# Fitting a nanobody to the small subunit of nitrite reductase

An exposed patch of β-strands poses a mixed chemical problem. A binder has to cover hydrophobic side chains closely enough to exclude water, while accommodating the polar and acidic groups around them. Here the patch belongs to the small subunit of nitrite reductase [NAD(P)H] from Pseudomonadota, and the binder is a 113-residue nanobody.

Target sequence: MTEWKPICRVDDIPVLGSRRVARPQGLDVAIFRNDSGGVFALLDRCPHKGGPLSQGIVFGTHVACPMHNWTIGLCDGQAAAPDEGCTPKFAVKVEDGVVLLDAQELATVATDLTRPVAGPARRVSVA

Starting nanobody: EVQLVESGGGVVQPGGSLRLSCVASRIIVSERFMAWYRQTPGNQRDWLATILNNGRIVYADSVKGRFTVSRDNAKNTVYLQMNSLRPEDTALYYCRDYNLKYWGQGTLVTVSS

Every structure and binding outcome here is computed, with nothing measured. Residues are numbered sequentially along each chain, without an antibody numbering scheme.

In the starting model, target F59 is surrounded by the nanobody's F33 in CDR1, W47 in the framework, T50, L52 and V58 in CDR2, and Y98 in CDR3. Among the polar contacts, binder Y37 and R96 engage target D35, binder N53 hydrogen-bonds to target N69, and binder R56 pairs with target D83. Each mutant is made from, and compared with, the working design, meaning the best design so far.

## F33W/R96M

The interface after F33W/R96M is plausibly less stable. In the working design, F33 rests against target I57, F59 and A64, and R96 in CDR3 forms a salt bridge with target D35. Tryptophan needs more room and methionine has no charge, so either could be responsible. The mutant cannot be placed reliably on the target and is set aside.

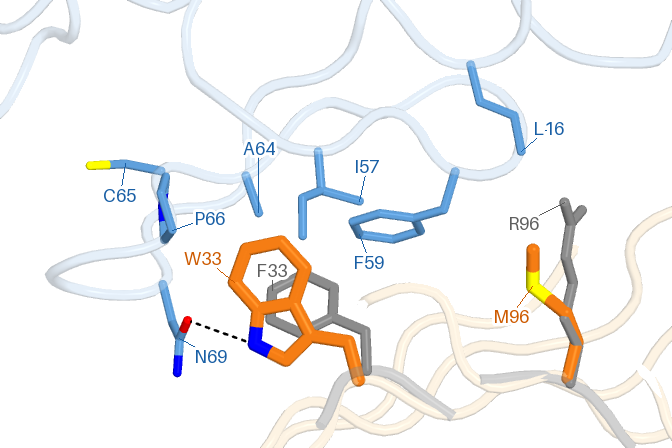
F33W/R96M near target I57, F59 and A64, with old side chains in gray, new ones in orange and target residues in blue. Each close-up shows one of several predicted models, with close polar atoms joined by dashes; the text goes by what most predictions agree on, which may be fewer bonds.

## L52F/N54G

The L52F/N54G mutant's predicted affinity falls sharply. Binder L52 lies against target F59 and N69, while N54 only grazes target H68 and N69. With no dependable model of the new complex, the cause is conjecture: phenylalanine may crowd the interface, or glycine may loosen CDR2. Neither is kept.

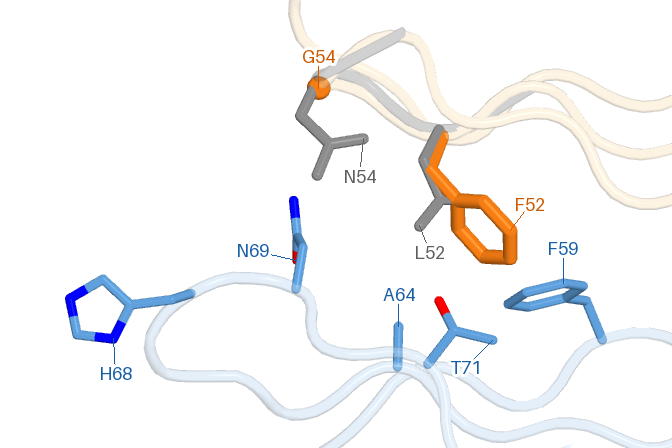
L52F/N54G laid onto the earlier design's pose, near target F59, H68 and N69.

## R56T

For R56T, the prediction is weaker binding than the working design. Threonine is short and neutral, so it cannot reproduce the salt bridge from this CDR2 arginine to target D83. That is a likely cost, although the mutant's own contacts are uncertain. R56 stays.

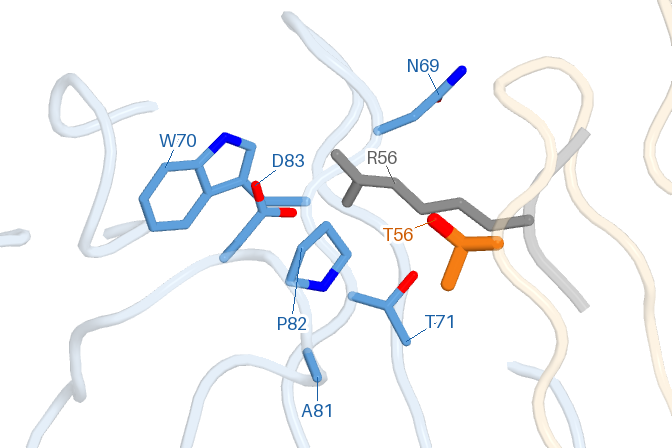
R56T beside target A81, P82 and D83.

## R56A

R56A plausibly leaves the interface less stable. Alanine also gives up the charge pairing with target D83, and the binding geometry is again unresolved. Since a polar and a nonpolar replacement both fall short, the simplest inference is that arginine's reach and charge are missed. The starting sequence remains the working design.

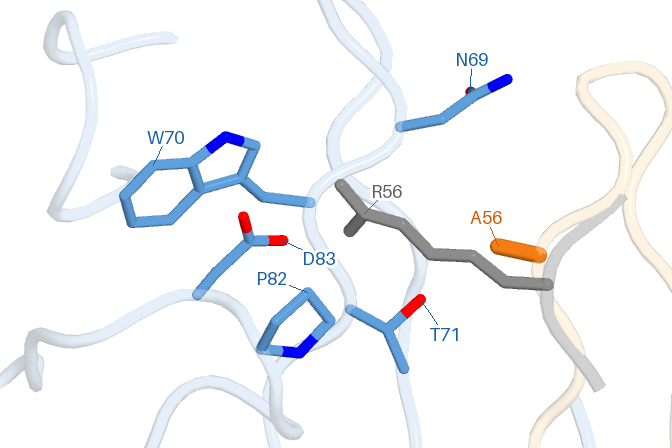
R56A beside target T71, P82 and D83.

## L52I/V58F

Predicted affinity increases with L52I/V58F. In CDR2, I52 keeps leucine's contact with target F59 but loses the one with N69. Binder F58 meets target F59, H62 and T71, as valine does, and also reaches A80. The broad ring may cover this surface more fully, although the two substitutions are not tested separately. Both enter the working design.

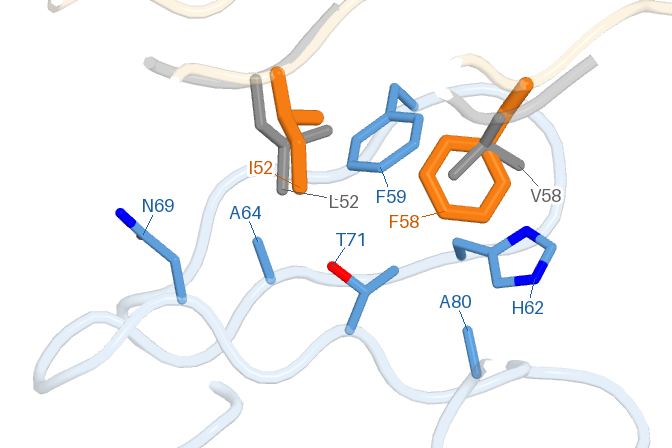
L52I/V58F among target F59, H62, N69, T71 and A80.

## I52S/F58Y

I52S/F58Y is expected to weaken binding. Serine gives up I52's contact with target F59 and finds no lasting partner. Y58 still touches target F59 and T71 and adds a hydrogen bond to T71, but loses H62 and A80. Nearby, binder R56 loses the hydrogen bonds it makes in the working design to the backbone of target A80 and A81. A new hydrogen bond need not repay losses around it, and the pair is dropped.

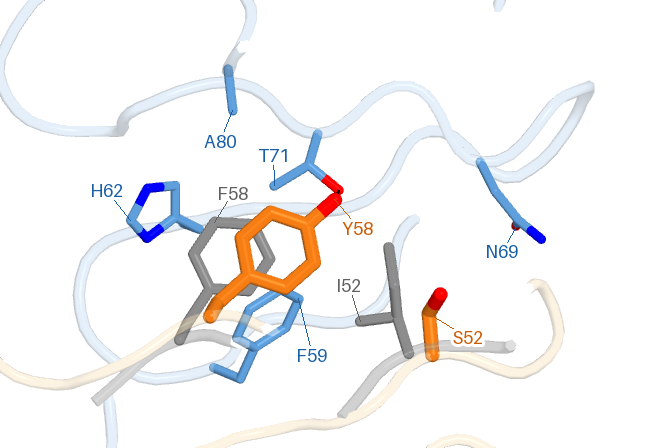
I52S/F58Y with target F59, H62, T71 and A80.

## T50S

After T50S, the interface is plausibly much less stable. T50 in CDR2 sits against target F59, and serine keeps its hydroxyl while lacking its methyl group. That methyl may fill space beside the ring or help hold the side chain in position, but the mutant's placement is too uncertain to tell. T50 is retained.

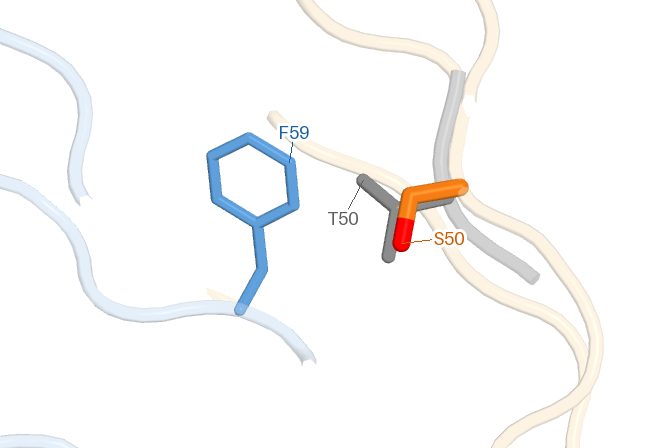
T50S next to target F59.

## F33K/Y98F

The F33K/Y98F mutant's computed affinity drops steeply. In the working design, F33 touches target I57, F59, A64 and N69, and Y98 covers target L16, I57 and F59. Lysine would bring a charge onto a largely nonpolar surface, while phenylalanine removes the tyrosine hydroxyl. No trustworthy arrangement emerges to distinguish these effects, and both substitutions are discarded.

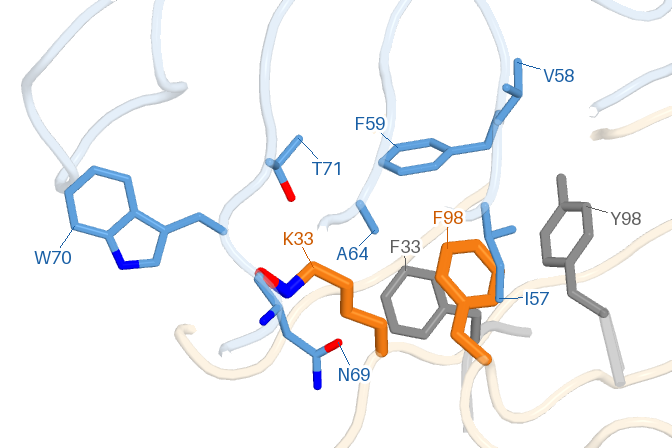
F33K/Y98F near target I57, F59, A64 and N69.

## N53D

For N53D, the prediction is much weaker binding. N53 in CDR2 hydrogen-bonds to target N69. Aspartate has nearly the same shape, but its charged side chain cannot donate a hydrogen bond and is costly to remove from water. Either property could matter, though the new contacts cannot be established. The working design is unchanged.

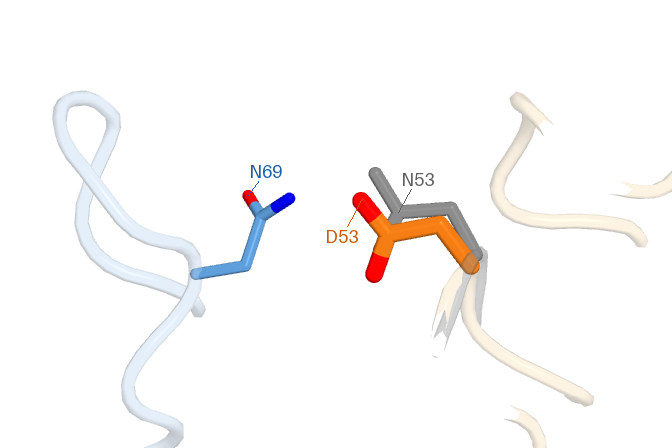
N53D laid onto the earlier design's pose, beside target N69.

## Y98S

Y98S plausibly makes the interface far less stable. Serine offers a hydroxyl without the ring that this CDR3 position spreads over target L16, I57 and F59. The mutant has no well-defined binding position, but as a single substitution it suggests that the large side chain matters. Y98 stays.

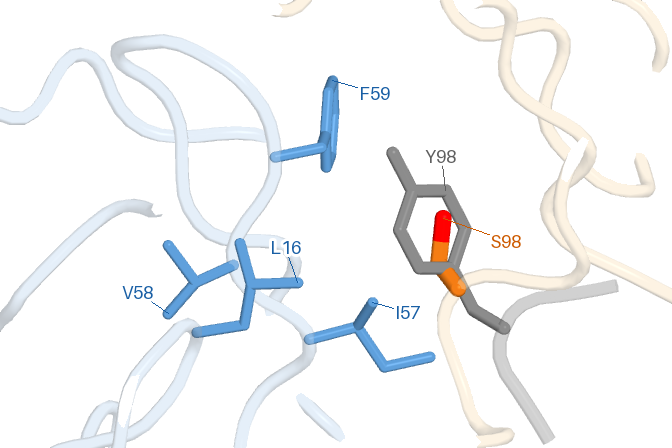
Y98S facing target L16, I57 and F59.

## N99R

Modelled affinity rises with N99R. N99 in CDR3 only brushes target I57, and arginine makes no persistent target contact, so the contacts do not explain the gain. R99 joins I52 and F58 in the working design.

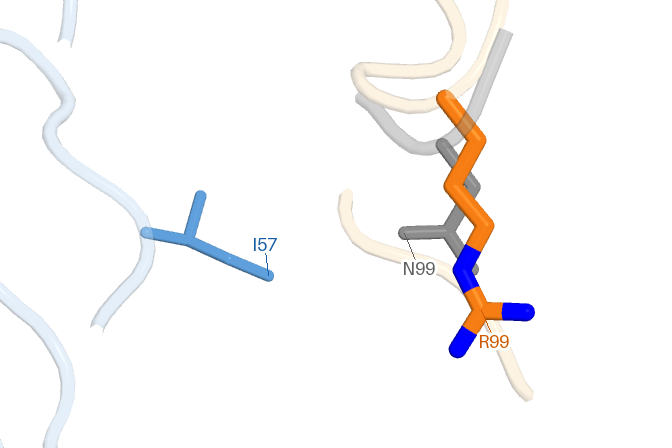
N99R near target I57.

## R56K

R56K is predicted to bind less well than the working design. Binder R56 hydrogen-bonds to the backbone of target A80 and A81, leans on A80 and P82, and forms the salt bridge with D83. Lysine keeps only the bond to A81. Positive charge alone thus seems insufficient, probably because arginine's flat guanidinium group can serve several acceptors at once. Arginine is retained.

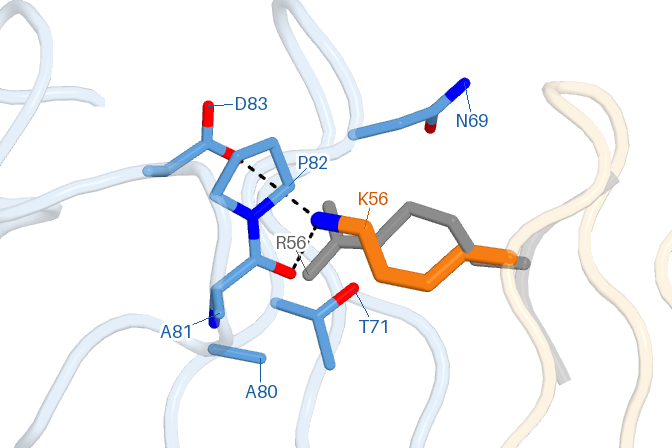
R56K alongside target A80, A81, P82 and D83.

## F33W/I52L

With F33W/I52L, the interface is plausibly much less stable. Both binder positions contact target F59 in the working design, and the mutant's contacts cannot be assigned with confidence. Leucine merely restores the starting residue, and both mutants containing W33 fare poorly, which casts suspicion on tryptophan's bulk without isolating it. Neither substitution is adopted.

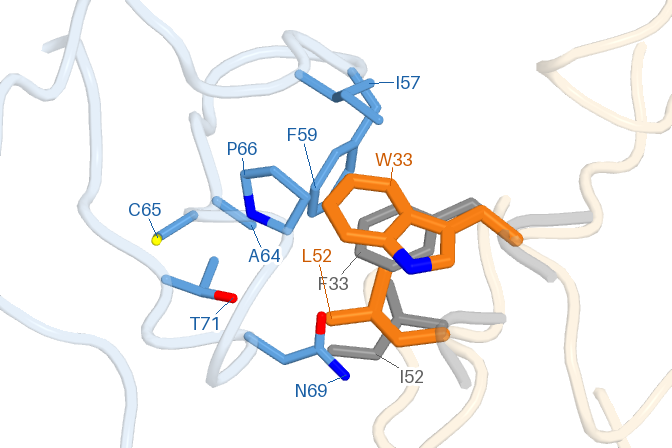
F33W/I52L near target I57, F59, A64 and N69.

## R96Y

The R96Y mutant's predicted affinity increases. Although R96 forms a salt bridge in the starting model, in the working design it only skims target L16 and D35. Tyrosine settles against target L16, so the gain may come from exchanging an underused charge for nonpolar contact. Y96 is carried forward.

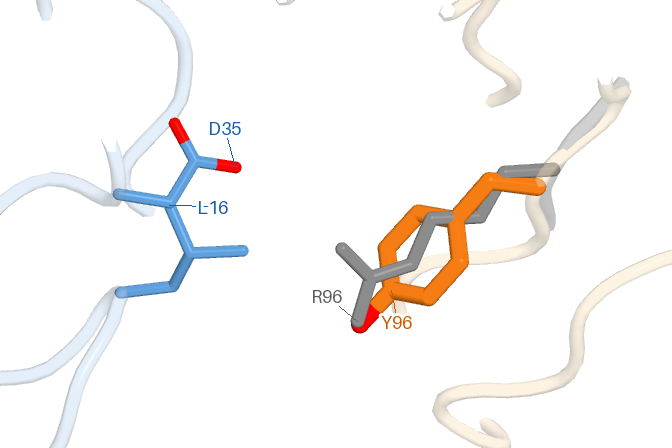
R96Y with target L16 and D35.

## F33E/Y98L

F33E/Y98L is expected to weaken binding greatly. Glutamate keeps F33's contact with target I57 but loses F59, A64 and N69. Leucine keeps Y98's contacts with target I57 and F59 but loses L16. Binder W47 gains a contact with target F59, apparently too little to compensate. Reduced coverage and a carboxylate beside the hydrophobic patch could both contribute, and the pair is rejected.

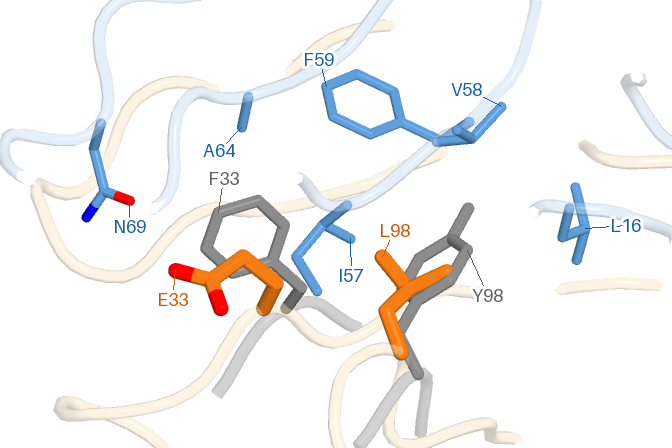
F33E/Y98L facing target L16, I57, F59, A64 and N69.

## N53H/N54D

The interface after N53H/N54D is plausibly more stable. In CDR2, H53 lies against target N69 in place of asparagine's hydrogen bond, and position 54 has no consistent target contact before or after. Binder R56 also picks up a contact with target P82, which it lacks in the immediately preceding working design. A small adjustment of the loop might explain the gain, but neither substitution can take sole credit. Both are kept.

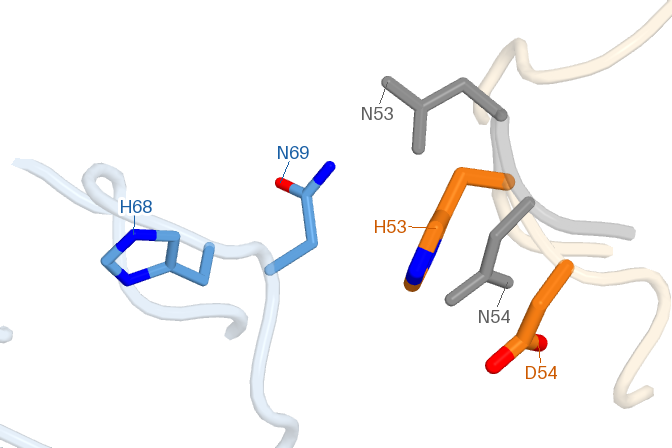
N53H/N54D beside target H68 and N69.

## T50V

For T50V, the prediction is weaker binding. Valine replaces threonine's hydroxyl with a methyl group and still touches target F59, so the contacts alone give no reason. Read together with T50S, the result suggests that this position benefits from both the branched shape and the hydroxyl. T50 stays.

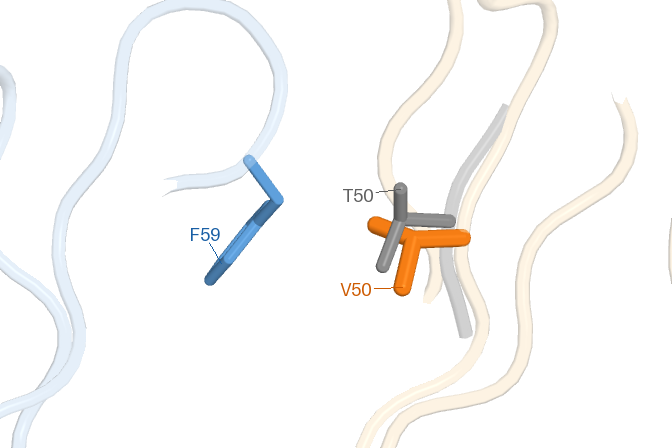
T50V next to target F59.

## The resulting design: L52I/N53H/N54D/V58F/R96Y/N99R

The best design overall carries these six substitutions. It is predicted to bind far better than the starting nanobody, and its interface is modelled with confidence.

Final nanobody: EVQLVESGGGVVQPGGSLRLSCVASRIIVSERFMAWYRQTPGNQRDWLATIIHDGRIFYADSVKGRFTVSRDNAKNTVYLQMNSLRPEDTALYYCYDYRLKYWGQGTLVTVSS

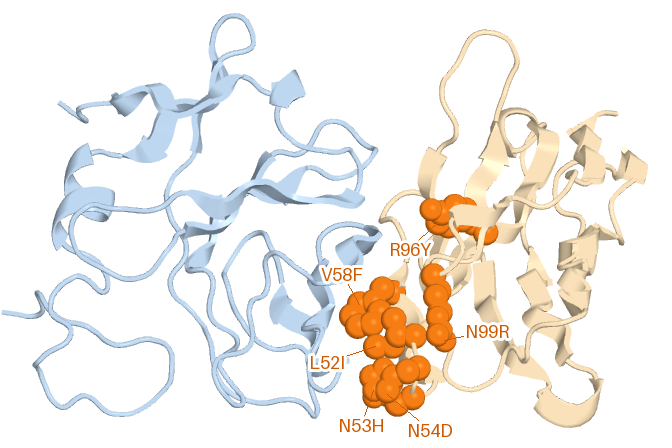
The whole final complex, with the target in pale blue, the binder in pale orange and side chains that differ from the start as orange spheres.

## What this target wants from a binder

The predictions favor close, largely nonpolar coverage of target F59, supplied by binder F33, T50, I52, F58 and Y98. The rings at 33 and 98 extend that cover to target I57, and the ring at 58 to target H62, T71 and A80. Single substitutions support threonine at 50 and a large side chain at 98, whereas the evidence for F33, I52 and F58 comes from pairs.

Around this core, the models favor arginine at binder position 56, which engages both target D83 and the backbone of A80 and A81. They also favor binder H53 against target N69, in combination with binder D54. Framework Y37 and W47 contact target D35 and G60 respectively, but are untested. Binder Y96 and R99 each improve predicted binding, although neither has a steady target contact in the final model.

The predictions argue against replacing R56, even with lysine, and against serine or valine at 50, aspartate at 53 and serine at 98. With less certainty, they discourage charge or extra bulk at 33, serine or phenylalanine at 52, and tyrosine at 58. At this site, even a close chemical relative of an interface residue can lower predicted affinity.